# Mutating a minibinder against a bacterial nucleotidyltransferase domain protein

Target, a bacterial nucleotidyltransferase domain-containing protein: MKLKTFHLSNNRKDDVTKSISFVLQARPEIAFAYVFGSFTDDLPIHDVDVGVYLSDARKSPALLYALDLSDNLSRQVHIPVEVTVLNGAPSSFLYHVIKGRLLFIRDEEVYTQVVEDTVRRYLDIRPILRRSTKEAFAS

Starting binder, 74 residues: DDEIEKFKAIFESMFKLFEELKEIVEITGDEAAKSLMRTVYKYLKYRMMDFLEEEDPNSEEYKKAVKWLKKYEQ

Structure prediction before any mutation:
Amino acid sequence: MKLKTFHLSNNRKDDVTKSISFVLQARPEIAFAYVFGSFTDDLPIHDVDVGVYLSDARKSPALLYALDLSDNLSRQVHIPVEVTVLNGAPSSFLYHVIKGRLLFIRDEEVYTQVVEDTVRRYLDIRPILRRSTKEAFAS
Amino acid sequence: DDEIEKFKAIFESMFKLFEELKEIVEITGDEAAKSLMRTVYKYLKYRMMDFLEEEDPNSEEYKKAVKWLKKYEQ
């Protein structure tokens, strides 16, 4: 099965980014948000990866929140958008997300703490993660 | 080494979950299962990408991880 691939100009990527940021900023529960993955590179894309960090993840089931927001954003930008709720995500995933493009910050204290924790935890455990992944493939 | 076994078990559990979600999606087409499947895929992908950055490209483990990623990228 082949996924549809999009090649977007820099102007179109900027417009998509601004539209996504505008919609997300209207949602007060979103403490900060990122675009990450292939959309942030000069590569053809299958979708737009968006990460959102919620100020109180207990109030909404993360999976349903992500699904609803993905559908909403995809309709607005006419490109598949895939939202991932960042709360509780593994450090290796979060580390990759924060290398992407920051859309906005609503809560700077939360943002700074999450970034600092992510980088410190990832670098501390990266040798362990690497060995454990290798051992999983060795069997 | 207790930490290695812990993170190995977590990784293997994510693989099992991914395969189970894939079957559910193939049978039912359920959108929530599909969304969860894609999230679990990304968690697996980025653990594998971290591993691949410093792993010997000639190792069997490297080849297995790359093969898996190519299989599900398309």

The site includes a helical target stretch from Y122 to A138, a nonpolar patch at L63 and L67, the acids D49 and E82, and a surface formed by P90, F93 and H96. All structures here are modelled, and every effect on binding comes from calculation rather than experiment.

## 1. I4Y and A32M

Binder I4, in helix 1, rests on target R131 and S132, while A32, in helix 2, grazes L63 and L67. What happens when both grow?

Computed binding goes down sharply. Y4 adds target I128 and M32 meets L63 and L64, but binder K8 leaves A136. The bulky ring may displace helix 1, though neither mutation is tested alone.

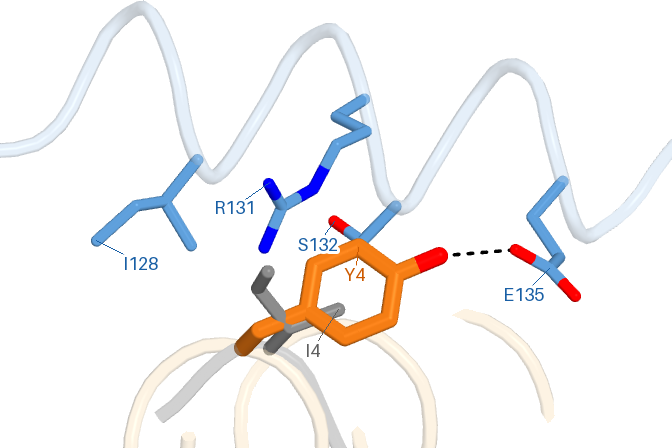
I4Y beside target I128, R131, S132 and E135, with the old side chain gray, the new one orange and target residues blue. Throughout, dashed lines are the polar contacts of just the one model drawn; only those that persist from model to model count as bonds in the text.

## 2. F7L and K8E

In helix 1, F7 lies against target I125, I128 and L129, and K8 against S132, E135 and A136. How do a smaller hydrophobe and a reversed charge fare?

The pair is expected to reduce affinity. L7 no longer reaches I125, and E8 loses S132 while placing an acid beside target E135. Either could be responsible.

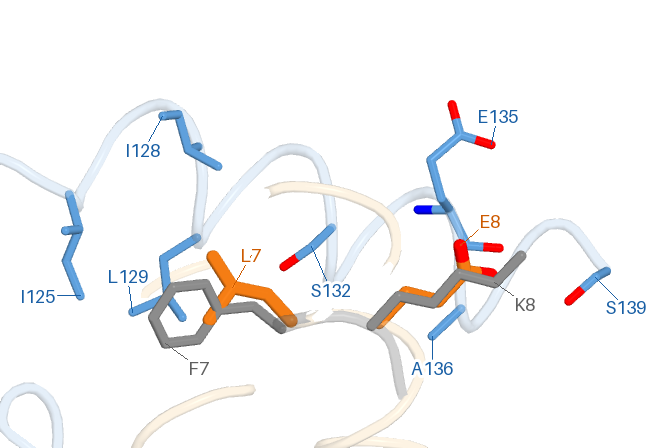
K8E and F7L with target I125, I128, L129, S132, E135 and A136.

## 3. A32L and S35H

Binder A32 and S35 only brush target L63 and L67. What do larger side chains do here?

Computed binding goes up, making this the best design so far. L32 covers target L63, L64 and L67. H35 meets L63, A66 and L67 and hydrogen-bonds to the V83 backbone. Burying this nonpolar patch probably outweighs binder E31 loosening from L67.

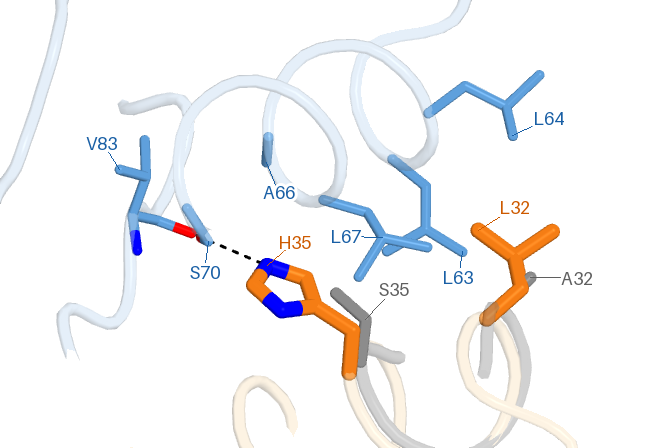
S35H and A32L with target L63, L64, A66, L67 and V83.

## 4. H35R, K42E and E61L

Binder H35 bonds to the target V83 backbone, K42 pairs with D49 and E82, and E61, in helix 3, touches K134, F137 and A138. What follows from changing the charge at each?

The variant is expected to hurt binding greatly, and it docks differently. R35 lands on target Y95, near the like charge of K99, while E42 and L61 hold no steady contact. Repulsion between E42 and the target's acids is one plausible cause.

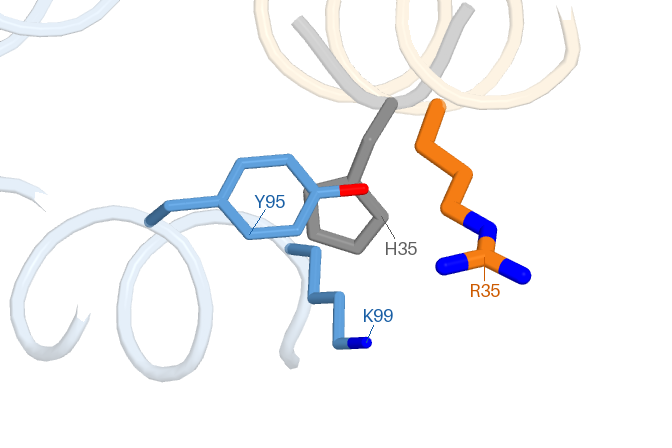
H35R near target Y95 and K99, with the old binder laid onto the new pose.

## 5. K42R and Y46W

Besides its salt bridges, binder K42 touches target F93. Nearby Y46 lies on F93 and H96, hydrogen-bonding to the latter. What if both keep their character but grow?

Computed binding falls steeply, and the model cannot place the binder reliably. Space here may be tight, but there are no dependable contacts to confirm that.

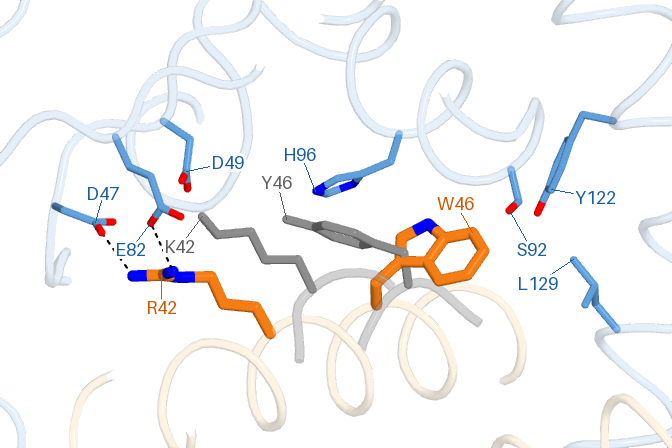
Y46W and K42R with target D49, E82, S92 and H96.

## 6. E3Y, E55D and E61D

Binder E3 touches target I128, the loop residue E55 pairs with K134, and E61 rests on K134, F137 and A138. How does a ring at 3 combine with shorter acids?

A large loss of affinity is predicted, again without a trustworthy pose. Aspartate may fall short of the surface around target K134, although E3Y could also be at fault.

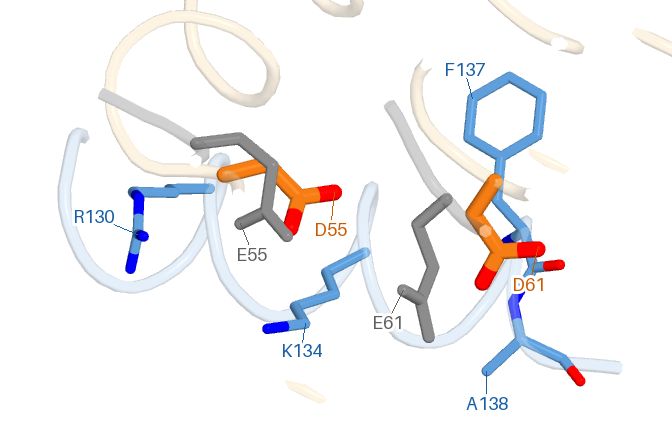
E61D and E55D near target K134, F137 and A138, with the variant laid onto the earlier design's pose.

## 7. F7Y, K8Y and R38V

Binder F7 and K8 line the target helix from I125 to A136, and R38 forms a salt bridge with E82. What comes of two tyrosines and a valine?

Computed binding drops a long way. Y7 keeps its partners and Y8 loses target S132. V38 still touches E82 but cannot pair with it, and binder K42 lets go of E82 and F93. Leaving that acid unpaired is probably costly.

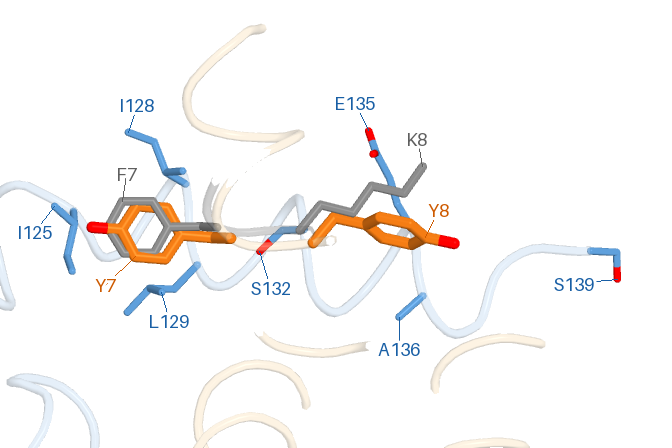
F7Y and K8Y with target I125, I128, L129, S132, E135 and A136.

## 8. I4V, E31R and R47Q

Binder I4 sits on target R131 and S132, E31 skims L67, and R47 touches L129 and hydrogen-bonds to S132 and T133. What is the net effect of these mutations?

They are expected to enhance affinity, and this becomes the best design so far. V4 keeps its partners, while Q47 retains only T133. R31 lies across target L67 and pairs with D71, and binder R38 gains a bridge to D47. The new charge pairs are a likely, though not isolated, explanation.

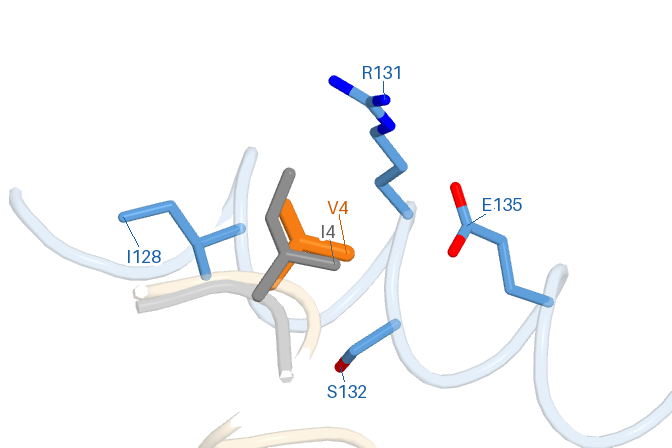
I4V beside target I128, R131, S132 and E135.

## 9. E3L, E5K and E73K

Binder E3 touches target I128, E5 sits near the like-charged E135, and E73 has no lasting partner. Does replacing these acids matter?

Computed binding holds about level, so the mutations are not kept. L3 stays on I128, K5 finds no partner, and K73 grazes target H46. Any relief from repulsion may be offset as binder F7 loses I125 and L32 loses L64.

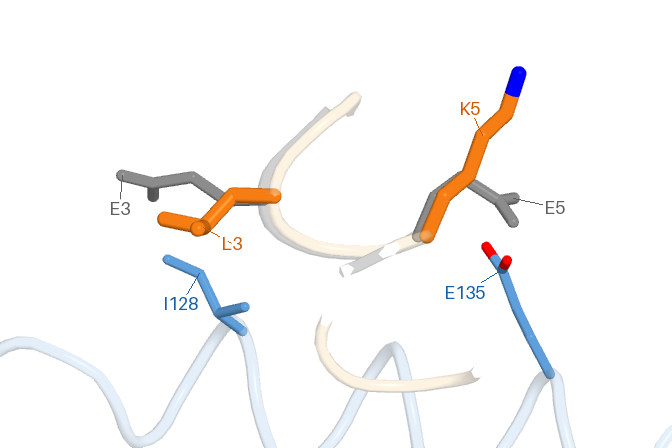
E3L and E5K with target I128 and E135.

## 10. E3Q, E5R and D50S

Binder E3 and E5 still neighbor target I128 and E135. D50, in helix 2, hydrogen-bonds to Y122, touches R126 and pairs with R130. What do glutamine, arginine and serine bring?

Predicted affinity hardly moves, and the variant is set aside. Q3 keeps I128, R5 has no steady contact, and S50 holds only the Y122 bond. Binder E54 gains a bridge to R126, perhaps compensating.

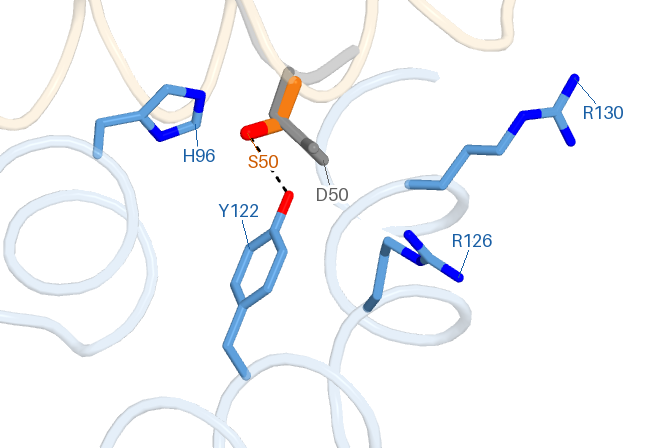
D50S with target H96, Y122, R126 and R130.

## 11. E12D, Q47R and E54N

Binder E12 grazes target A136 and S139, Q47 bonds to T133, and E54 pairs with R130. What if arginine returns at 47 alongside the other mutations?

Computed binding is essentially unchanged, and variant 8 stays. R47 regains target S132, N54 touches R130 without a salt bridge, and D12 brushes A136. Either polar residue seems to serve at 47.

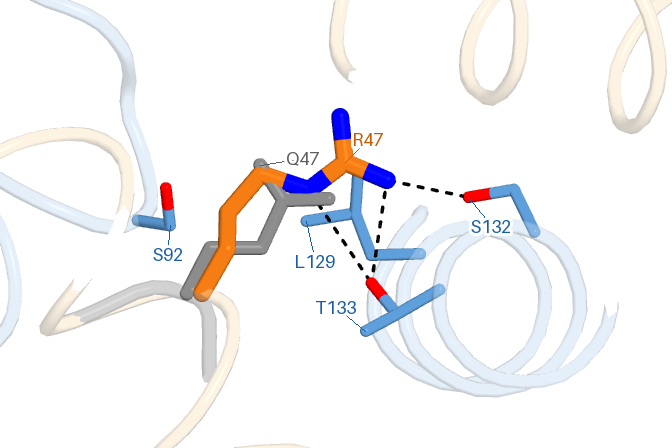
Q47R with target S92, L129, S132 and T133.

## 12. A9L and M14R

Neither A9 nor M14, in binder helix 1, has a steady target contact. Do leucine and arginine change that?

Predicted affinity stays about the same, so neither is adopted. R14 reaches target P90 and L9 touches nothing, while binder D50 packs less against Y122. These positions appear peripheral.

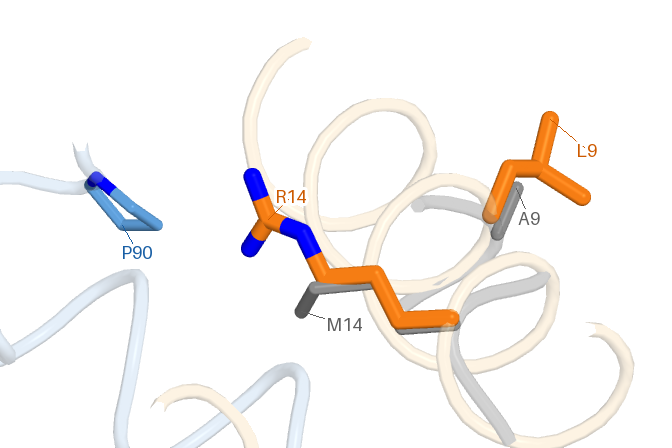
M14R and A9L, with target P90.

## 13. E12M and E55R

Binder E12 sits at the edge of target A136 and S139, and E55 pairs with K134. How do methionine and arginine compare?

They are expected to hurt binding. M12 settles on A136, but R55 faces K134 with the same charge, and binder D50 loses a backbone hydrogen bond with R130. Turning attraction into repulsion is the likeliest cause.

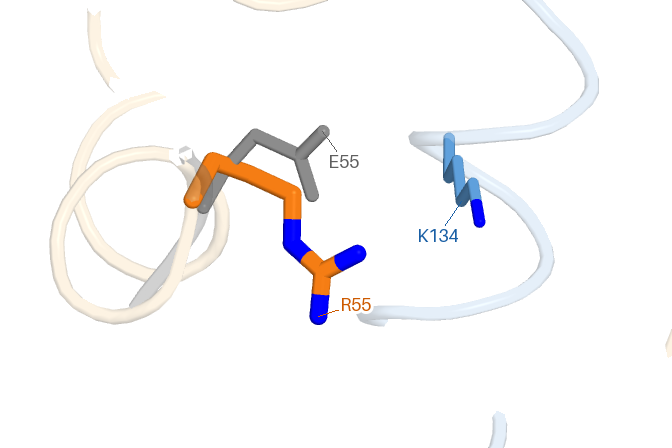
E55R beside target K134.

## 14. K8Q and Q47L

Binder K8 lies along target S132, E135 and A136, and Q47 bonds to T133. What happens with a neutral 8 and a nonpolar 47?

Computed binding goes down. Q8 keeps the same neighbors but offers no positive charge near E135. L47 meets target S92 and L129 but cannot bond to T133. Either loss may outweigh the new packing.

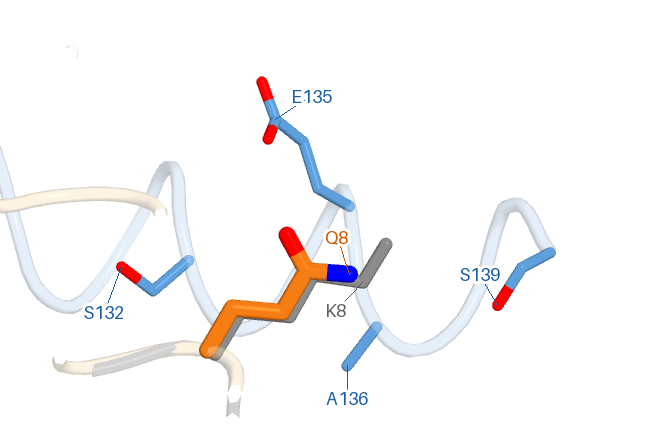
K8Q with target S132, E135, A136 and S139.

## 15. Y43S, Y46I and A65L

Binder Y43 covers target A89, P90 and F93, Y46 covers F93 and H96, and A65, in helix 3, touches F137. What results from removing both rings and enlarging 65?

This is expected to reduce affinity greatly. I46 and L65 keep their partners, but S43 only skims P90 and F93, and binder K42 leaves F93. The rings probably bury this surface in a way smaller residues cannot.

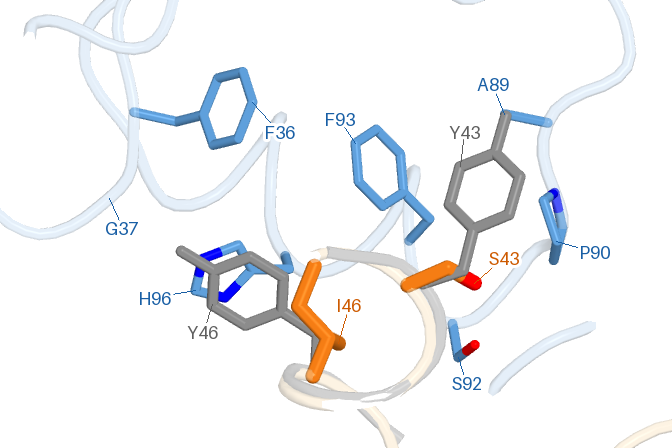
Y46I and Y43S with target A89, P90, F93 and H96.

## 16. E3D, V4S and L36V

Binder E3 touches target I128, V4 touches R131 and S132, and L36 touches L63. What does trimming these side chains do?

Computed binding declines. D3 and V36 keep their partners, but S4 trades its packing for a hydrogen bond to target E135, and binder H35 slips off L63. Thinner nonpolar packing may explain the loss.

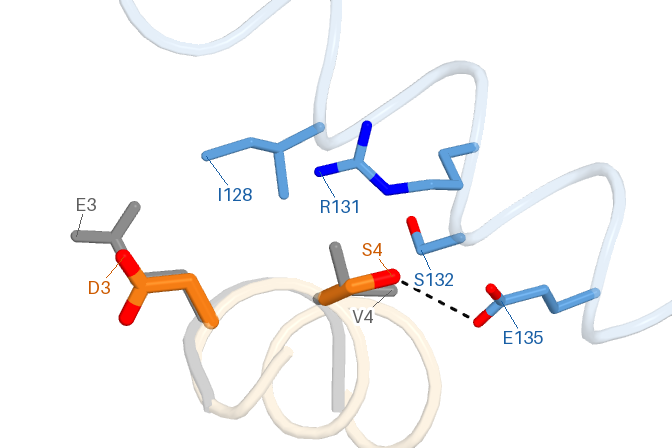
V4S and E3D with target I128, R131, S132 and E135.

## 17. F51M and E54A

In helix 2, binder F51 rests on target T133 and K134, and E54 pairs with R130. How do methionine and alanine perform?

Predicted affinity is little changed, and variant 8 stands. M51 extends to target R130 and F137, while A54 touches R130 without a charge pair. Wider packing may balance the missing bridge.

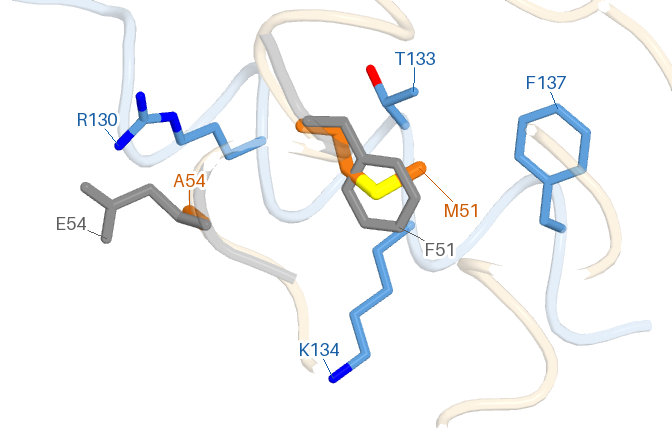
F51M and E54A with target R130, T133, K134 and F137.

## 18. D50M and E73P

Binder D50 bonds to target Y122 and R130, while E73, near the chain's end, has no stable partner. What do nonpolar replacements do?

Computed binding stays roughly even, so they are not retained. M50 lies against target Y122, R126, L129 and R130, binder E53 loses its R130 bridge, and P73 stays clear. Packing apparently can substitute for polar bonds here.

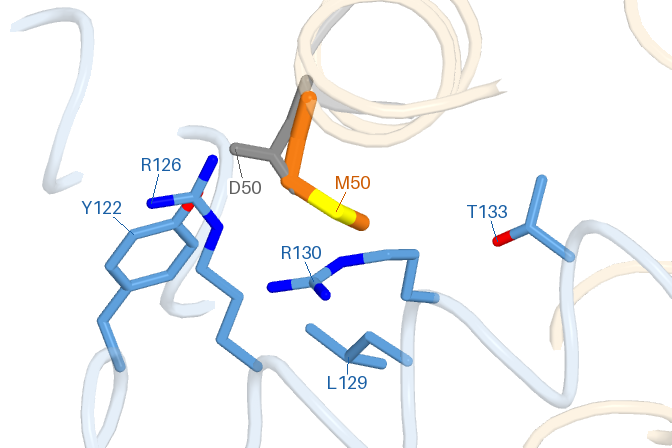
D50M with target Y122, R126, L129, R130 and T133.

## What this target wants

The best design overall is variant 8, which carries I4V, E31R, A32L, S35H and R47Q. It has a confidently modelled interface and is predicted to bind better than the start.

Final binder: DDEVEKFKAIFESMFKLFEELKEIVEITGDRLAKHLMRTVYKYLKYQMMDFLEEEDPNSEEYKKAVKWLKKYEQ

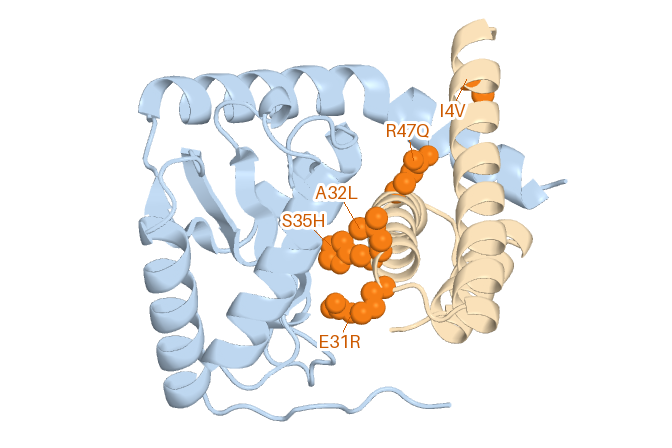
The final complex, with the target pale blue, the binder pale orange and side chains that differ from the start as orange spheres.

Mutations came in groups, so each position's role is inferred. The predictions favor covering the target's L63 and L67 patch with binder L32, H35 and L36, with H35 also bonding to the V83 backbone. They favor positive binder residues R31, R38 and K42 opposite target D71, D47, D49 and E82, and tyrosines at 43 and 46 over F93.

Along the target's Y122 to A138 stretch, the preferred binder has a compact hydrophobe at 4, phenylalanine at 7, lysine at 8, a hydrogen-bonding residue at 47, and glutamates at 55 and 61 by K134. Binder F11, F15 and M48 pack against target F137 but were never varied. Positions 5, 9, 14, 50, 51, 54 and 73 appear tolerant.

The predictions argue against like charges facing target E82 or K134, extra bulk at binder 4, 42 and 46, and removing the rings that cover target F93.